# An antibody Fv against a beta/gamma crystallin

The target was a beta/gamma crystallin from Burkholderiaceae, possibly a single domain of the protein. Its site combined strands bearing charged and hydrophobic side chains, an acidic helix and a proline-containing loop.

Target sequence: MIRRALAIIALALAQQAYAKPLAIPNDDSAADKAIAITTQYQLTHDNVECLQFDTFDKGTFYVVRVREIRPKACGGAPDVSPTLFFLKIRKSYGRTLMSADGDGSRYVLPKRVTKSD

Starting Fv: VH: DVQLQESGPSLVKPSQTLSLTCSVTGDSLTYSLWSWIRKFPGNRLEYMGYVTYSGGTYYNPSLKSRISITRDTSKNQYYLDLNSVTTEDTATYYCANLNRGYWGQGTLVTVSA VL: DIVLTQSPATLSVTPGNSVSLSCRASQSIGANLHWYQQKSHESPRLLIKFASQLASGIPSRFSGSGSGTDFTLSINSVETEDFGMYFCQQDKSNLKTFGGGTKLEIK

Modelled complex:
């Protein structure tokens, strides 16, 4: 009995010792990561202040929908907020993929937007 | 721990300008829409507009001739000015970040002679 | 403007029973609909974002469903603390709009 109880306690303590903090623990952190990736990889020509970052908690990862917002200075039709892309961000390590298509069904490594021709 | 708090007068005379301040404390809300919403007697909510961190604005078309939303990033504050008020502008005014679900406590402003 | 129509205007329920609240949009808004609770003398509290995603700290007895124009907020086993006003809000456009509200009251 004592040896089984000690083994159960040791297993529980080991689980606590290996439970690391998430790199992306909440919605705000997911939005901040999405902002950083969008600017670092230059995923859009839009100024980041013309963007809105909608967070969706999917359990082990976030999906962040990146939309345009259109205050006067950002141009475009003011009553439309089109989706540009999605980011998939792992909670544990912050690993980030970018949507390959408009519906967010397929994800690839982030790809810098080409300069305007 | 993000907190928003409205401040300003609770009574304003008709034809004057209603001026409110929203103070934001806690983490920065950069790249967010700093919004004003009001709730009329009878529970009708109206979105008034927003300002972005860089000062870009959007206003409800029904208010655009009377409304101004500005900010001071060094004080972490943003402001509502509503000109030429009437008794129909009596409402509880909220500052909010709708994307993140943060709302101020609300402040009742009465427009009365 | 995108008009949101909530029904019923008042819903009476005995604690422990389940209810559903309706919100209809005047045009398709995809899943860009949020649900708020507002009790007397309190600020609105975000319950559901993007039609079906439970907001942080909200009890799992709350759930949302729908897409396009028809949306539902469901409360499983209503508790006494749930009585108050419920609003839907859309953010498909810059001009956010709110529904007229449903009052949830004790039967």

Numbering is sequential along each chain. All structures and outcomes were computed, not measured, with each change judged by how a structure prediction model rated the interface.

In the starting model, the heavy chain reached target D28 on the helix, Q52 and I69 on the strands, and E49 and P71 in loops. The light chain met target D27, F56, R65, R67 and P78.

## The strands and the E49 loop

Step 1, heavy-chain N99G + light-chain N32L, was predicted to impair binding. The asparagines had hydrogen-bonded to target Q52 and R65, respectively, which neither new side chain can do. Those losses may have mattered, but the variant could not be placed reliably, and the starting design remained the running best.

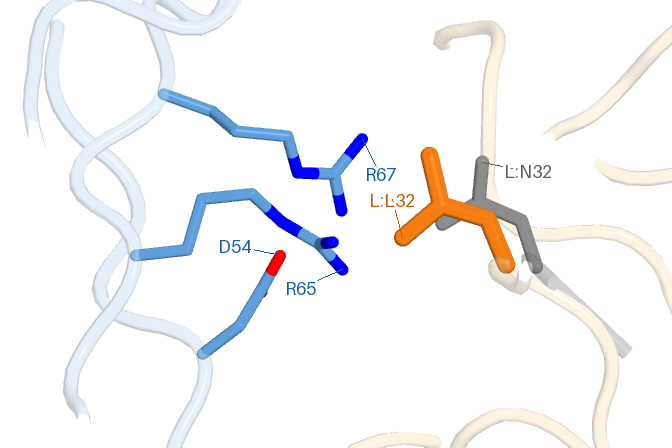
Light-chain N32L beside target D54, R65 and R67, with the old side chain gray, the new one orange and target residues blue. Each close-up shows one of several predicted models, with close polar atoms joined by dashes; only those that persist from model to model count as bonds in the text.

Step 2, heavy-chain T52I, was favored by the calculation and became the running best. Threonine had only grazed target E49, I69 and P71, whereas isoleucine packed against E49. The slightly larger, nonpolar side chain probably filled the space beside the glutamate's aliphatic stem better.

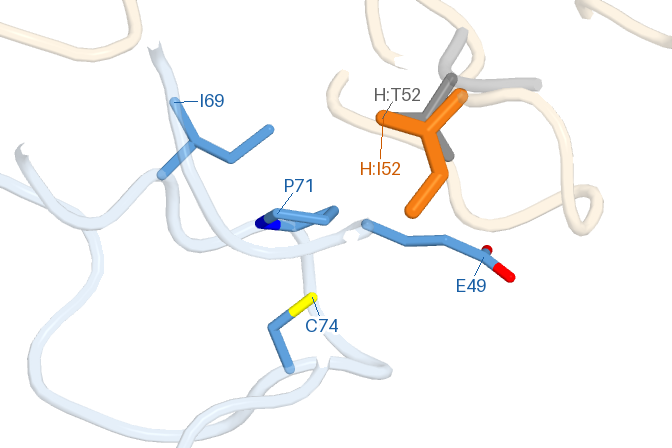
Heavy-chain T52I among target E49, I69 and P71.

## The acidic helix and the R65–R67 surface

Step 3, heavy-chain Y102Q + light-chain K92R + S93I, was inferior by the score. Glutamine lost the tyrosine's hydrogen bond to target D28. Light-chain R92 stayed as peripheral as the lysine, while I93 gained packing on target D79. The lost bond may have outweighed that gain, although the changes were not separated.

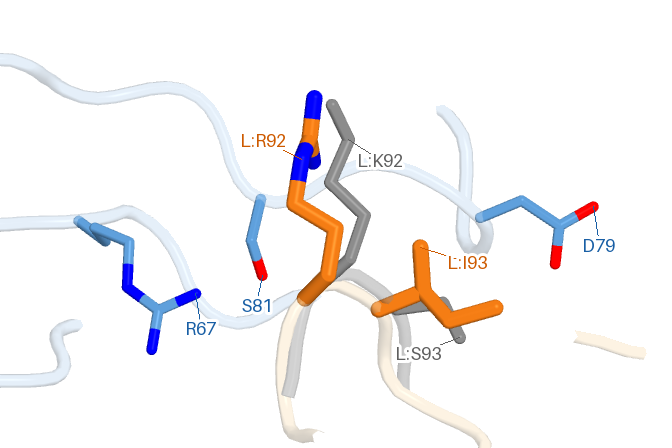
Light-chain K92R + S93I near target R67, D79 and S81.

Step 4, heavy-chain R100W + light-chain F50V + D91T, was predicted to be severely damaging. In the running best, heavy-chain R100 formed a salt bridge with target D28, light-chain D91 formed another with target R67, and light-chain F50 lay against target D54 and F56. The variant had no dependable pose. Removing complementary charges along with an aromatic contact was plausibly too much to absorb.

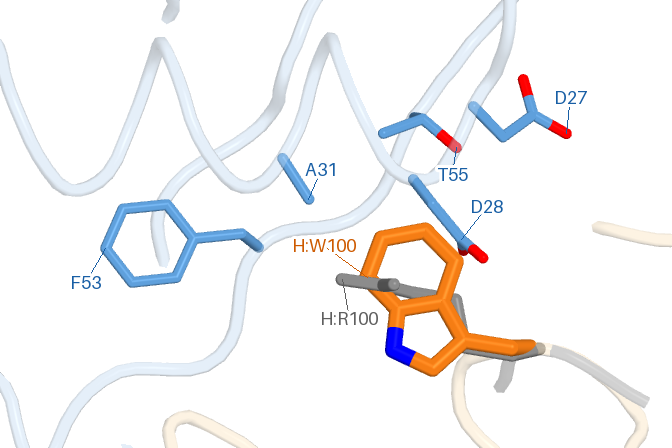
Heavy-chain R100W, laid onto the earlier design's pose, near target D27, D28 and A31.

With light-chain N32D + S93K + N94Q, step 5 was predicted to bind more tightly, and all three changes were carried forward. Aspartate turned the hydrogen bond to target R65 into a salt bridge. Glutamine kept the bonds to the target backbone at R70 and P78 and added packing on R70, while lysine only brushed target D79. The new charge pair was an attractive explanation, but was never tested alone.

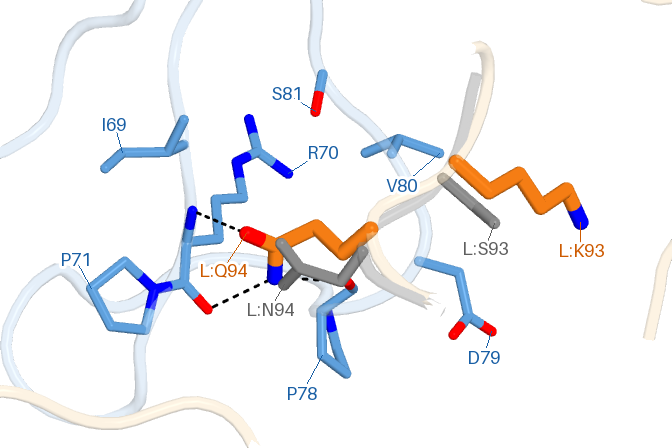
Light-chain N94Q + S93K beside target R70, P78 and D79.

## The rim around V48, E49 and S81

Step 6, heavy-chain Y31P, was predicted to be tolerated without advantage and was not kept. Proline retained the tyrosine's packing on target I35 and V48 but lost that on E49, suggesting that this patch did not need a large aromatic ring.

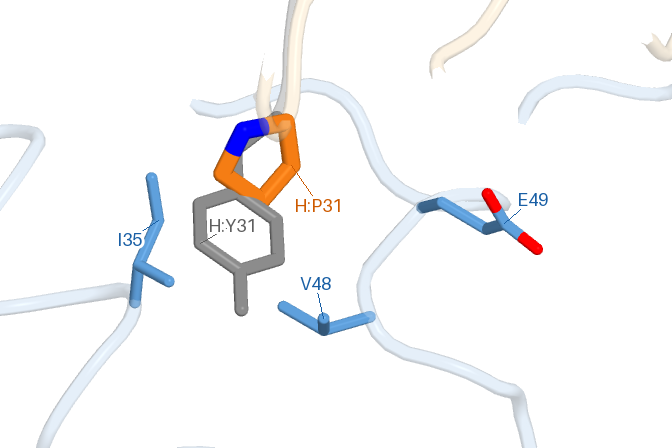
Heavy-chain Y31P against target I35, V48 and E49.

Light-chain K92N, in step 7, left the prediction essentially unchanged and was also set aside. Lysine had skimmed target R67 and S81, and asparagine skimmed only R67, so there was apparently little to lose.

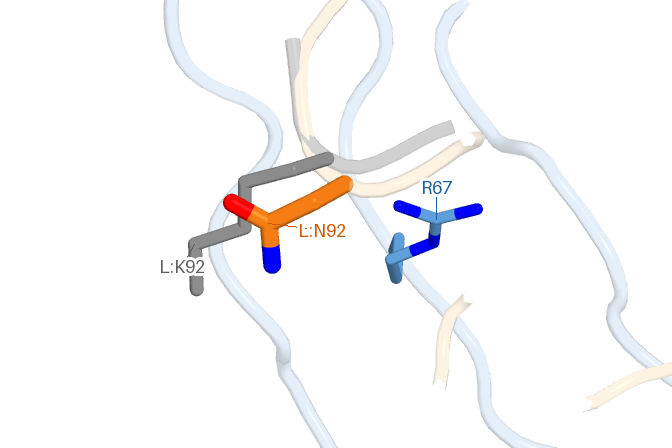
Light-chain K92N near target R67.

The calculation strongly disfavored step 8, heavy-chain I52F + S54N. Both original residues had engaged target E49, isoleucine by packing and serine through side-chain and backbone hydrogen bonds. Larger replacements may have crowded that glutamate, but the variant's placement was too uncertain to show it.

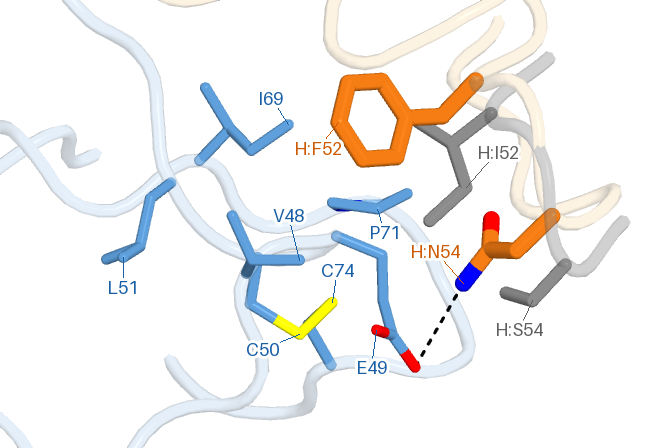
Heavy-chain I52F + S54N around target E49, I69 and P71.

## The Q52–F56 strand and its flanks

Step 9, heavy-chain Y31P + N99M + light-chain A31I, was predicted to improve binding and became the running best. Proline packed on target V48, and methionine stayed against target Q52 while giving up the asparagine's hydrogen bond. Isoleucine reached target F56, where alanine had made no persistent contact. Since the proline alone had been neutral, the added hydrophobic cover on F56 was a reasonable, though unproven, source of the gain.

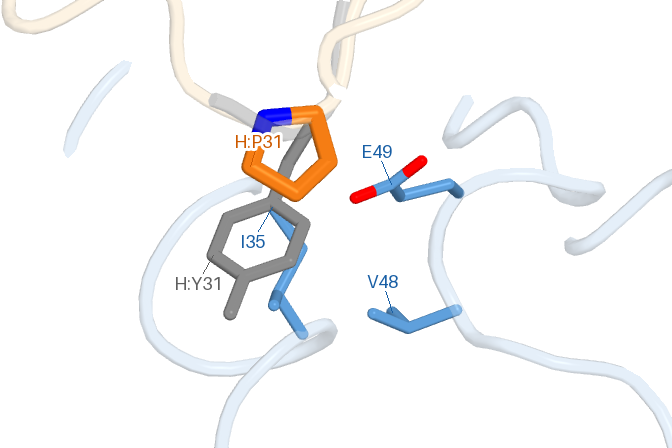
Heavy-chain Y31P with target I35, V48 and E49.

Step 10, heavy-chain L33V + S54Q, was about level by the score and was not retained. The shorter valine largely withdrew from target I69, and glutamine kept only the backbone hydrogen bond to target E49. New packing elsewhere, on target I35, F53 and P71, may have compensated.

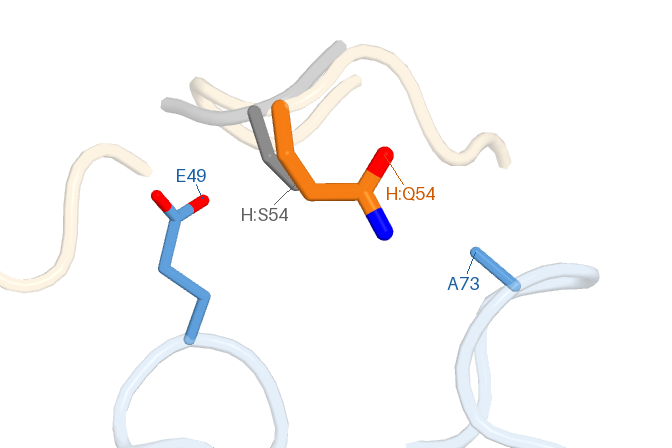
Heavy-chain S54Q near target E49 and A73.

Step 11, heavy-chain M99N + light-chain K92H + Q94N, made no appreciable difference to the prediction, so the running best stood. Heavy-chain N99 still packed on target Q52, and light-chain H92 stayed marginal. Light-chain N94 kept the bonds to the target backbone but lost the packing on R70. These reversions hinted that neither methionine nor glutamine had been essential to the earlier gains.

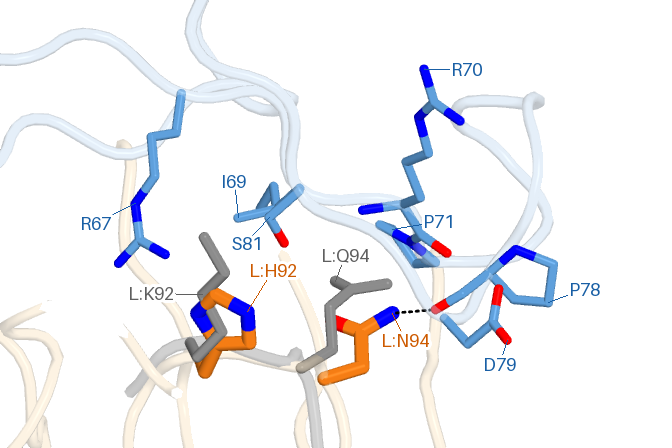
Light-chain Q94N + K92H beside target R67, R70 and P78.

## The P71–P78 loop and the adjoining strands

Heavy-chain Y58V + light-chain A51T, step 12, was superior by the score, and both changes were carried forward. Tyrosine had scarcely reached target P71, whereas valine packed against P71 and P78. Light-chain residue 51 made no lasting target contact in either form. A compact hydrophobic group against the proline rings seemed the likelier cause, though an indirect effect of the threonine remained possible.

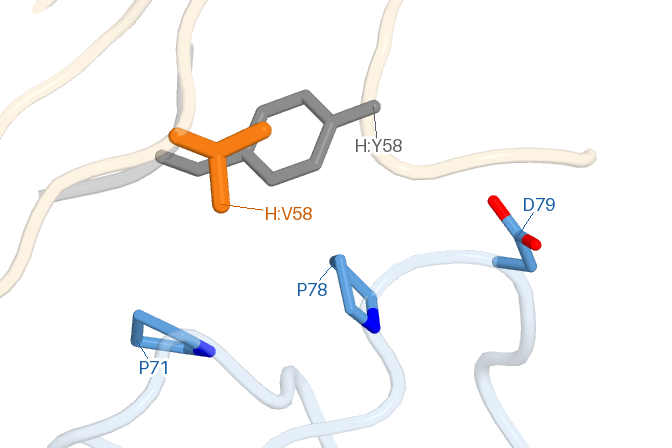
Heavy-chain Y58V beside target P71, P78 and D79.

Step 13, light-chain K92Q, was predicted to be neutral and was not adopted. A glancing contact with target R67 became a hydrogen bond from the binder's backbone, while heavy-chain packing on target F53 and P71 was lost. Again, the side chain here seemed to matter little.

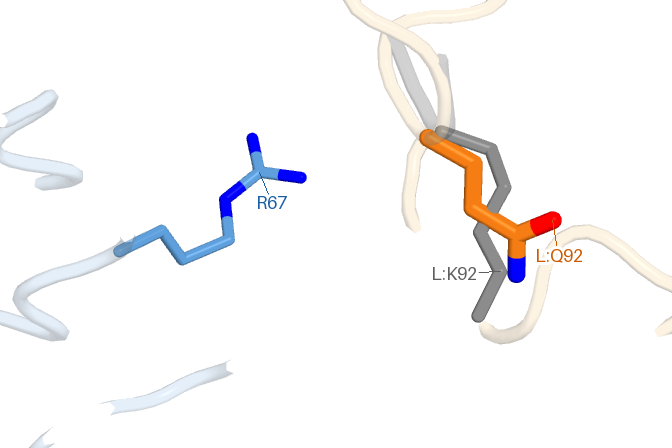
Light-chain K92Q next to target R67.

Step 14, heavy-chain P31A + light-chain F50L + K92H, was predicted to bind more weakly. Proline had by now been packing on target I35, V48, E49 and F53, of which alanine kept only I35. Leucine still met target D54 and F56, and histidine remained peripheral. Either the reduced heavy-chain packing or the loss of the light-chain aromatic ring could have been responsible.

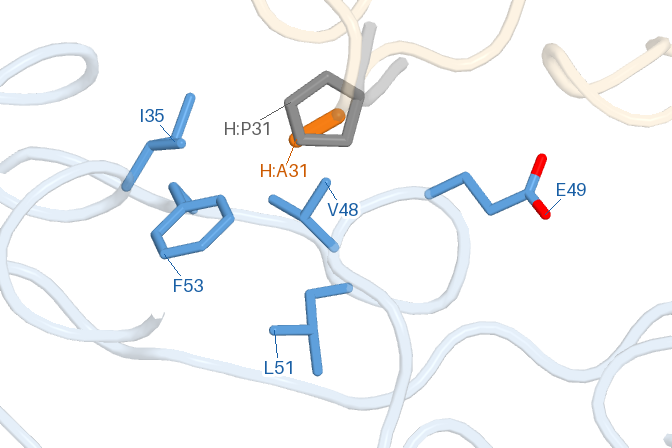
Heavy-chain P31A facing target I35, V48, E49 and F53.

In step 15, heavy-chain L33Q was predicted to be tolerated, but did not displace the running best. Glutamine preserved the packing on target I69 and added a hydrogen bond to target Q52. That bond may only have repaid the cost of taking an amide out of water.

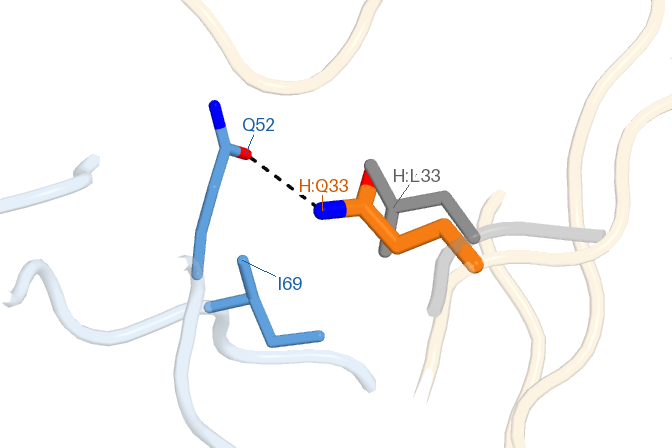
Heavy-chain L33Q with target Q52 and I69.

Step 16, the double reversion heavy-chain I52T + V58Y, was disfavored by the calculation. Threonine loosened the packing on target E49 and P71, and tyrosine exchanged the contacts with target P71 and P78 for a hydrogen bond to D79. Together with step 2, this suggested that close nonpolar packing was worth more here than the polar contact gained.

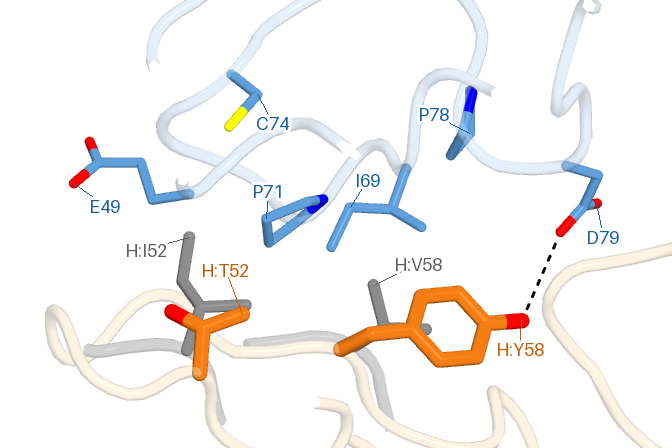
Heavy-chain I52T + V58Y among target E49, P71, P78 and D79.

Step 17, heavy-chain L33I + light-chain F50V, was predicted to impair binding greatly. Isoleucine still packed on target I69. Valine kept contact with target F56 but not D54, and light-chain I31 also lost its hold on F56. Erosion of the cluster around F56 was the likelier explanation, though the different branching at heavy-chain 33 could have contributed.

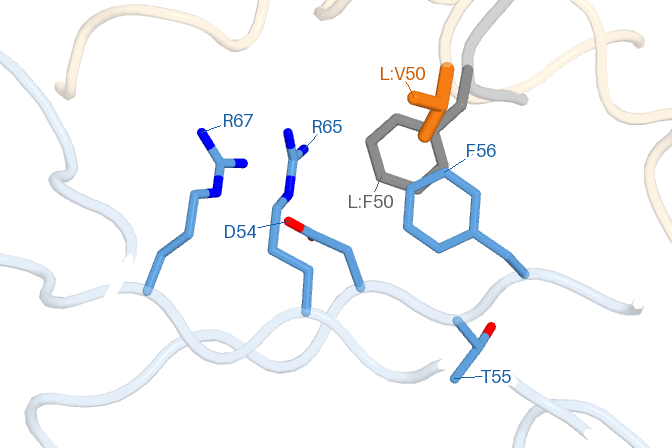
Light-chain F50V near target D54, F56 and R65.

## The whole interface

The overall best was the design from step 12, far superior to the start by the score. It carried heavy-chain Y31P + T52I + Y58V + N99M and light-chain A31I + N32D + A51T + S93K + N94Q, and its interface was modelled with confidence.

Final Fv: VH: DVQLQESGPSLVKPSQTLSLTCSVTGDSLTPSLWSWIRKFPGNRLEYMGYVIYSGGTVYNPSLKSRISITRDTSKNQYYLDLNSVTTEDTATYYCANLMRGYWGQGTLVTVSA VL: DIVLTQSPATLSVTPGNSVSLSCRASQSIGIDLHWYQQKSHESPRLLIKFTSQLASGIPSRFSGSGSGTDFTLSINSVETEDFGMYFCQQDKKQLKTFGGGTKLEIK

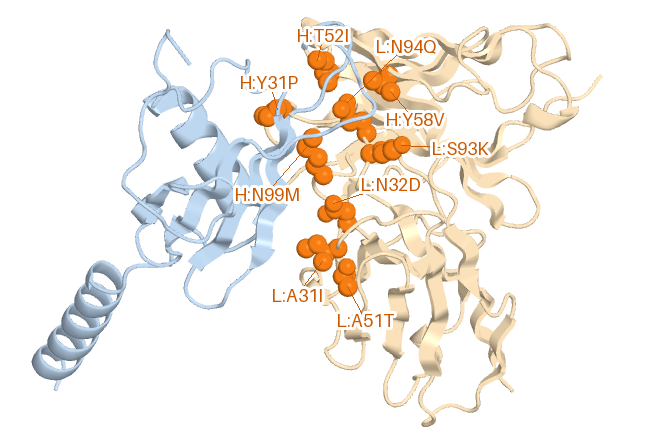
The final complex, with the target pale blue, the binder pale orange and side chains that differ from the start as orange spheres.

The predictions favored a binder whose charges complemented the site. Heavy-chain R100 paired with target D28 and D32, and light-chain K49 with target D27, while light-chain D32 and D91 paired with target R65 and R67. Hydrogen bonds ran from heavy-chain Y102 to target D28, from heavy-chain 54 to target E49, and from an amide side chain at light-chain 94 to the target's loop backbone.

They also favored closely fitted nonpolar side chains: heavy-chain I52 against target E49 and P71, heavy-chain V58 against target P71 and P78, and light-chain F50 and I31 around target F56. Of these, only I52 was shown to be advantageous on its own. There was latitude at light-chain 92, and on the heavy chain for proline or tyrosine at 31, leucine or glutamine at 33, and methionine or asparagine at 99.

The calculation disfavored combinations that removed the salt bridges, replaced light-chain F50 or heavy-chain Y102, cut heavy-chain 31 or 99 down to a minimal residue, put leucine opposite target R65, or placed a bulky ring at heavy-chain 52. Each of those warnings came from changes made together, so the blame could not be assigned individually.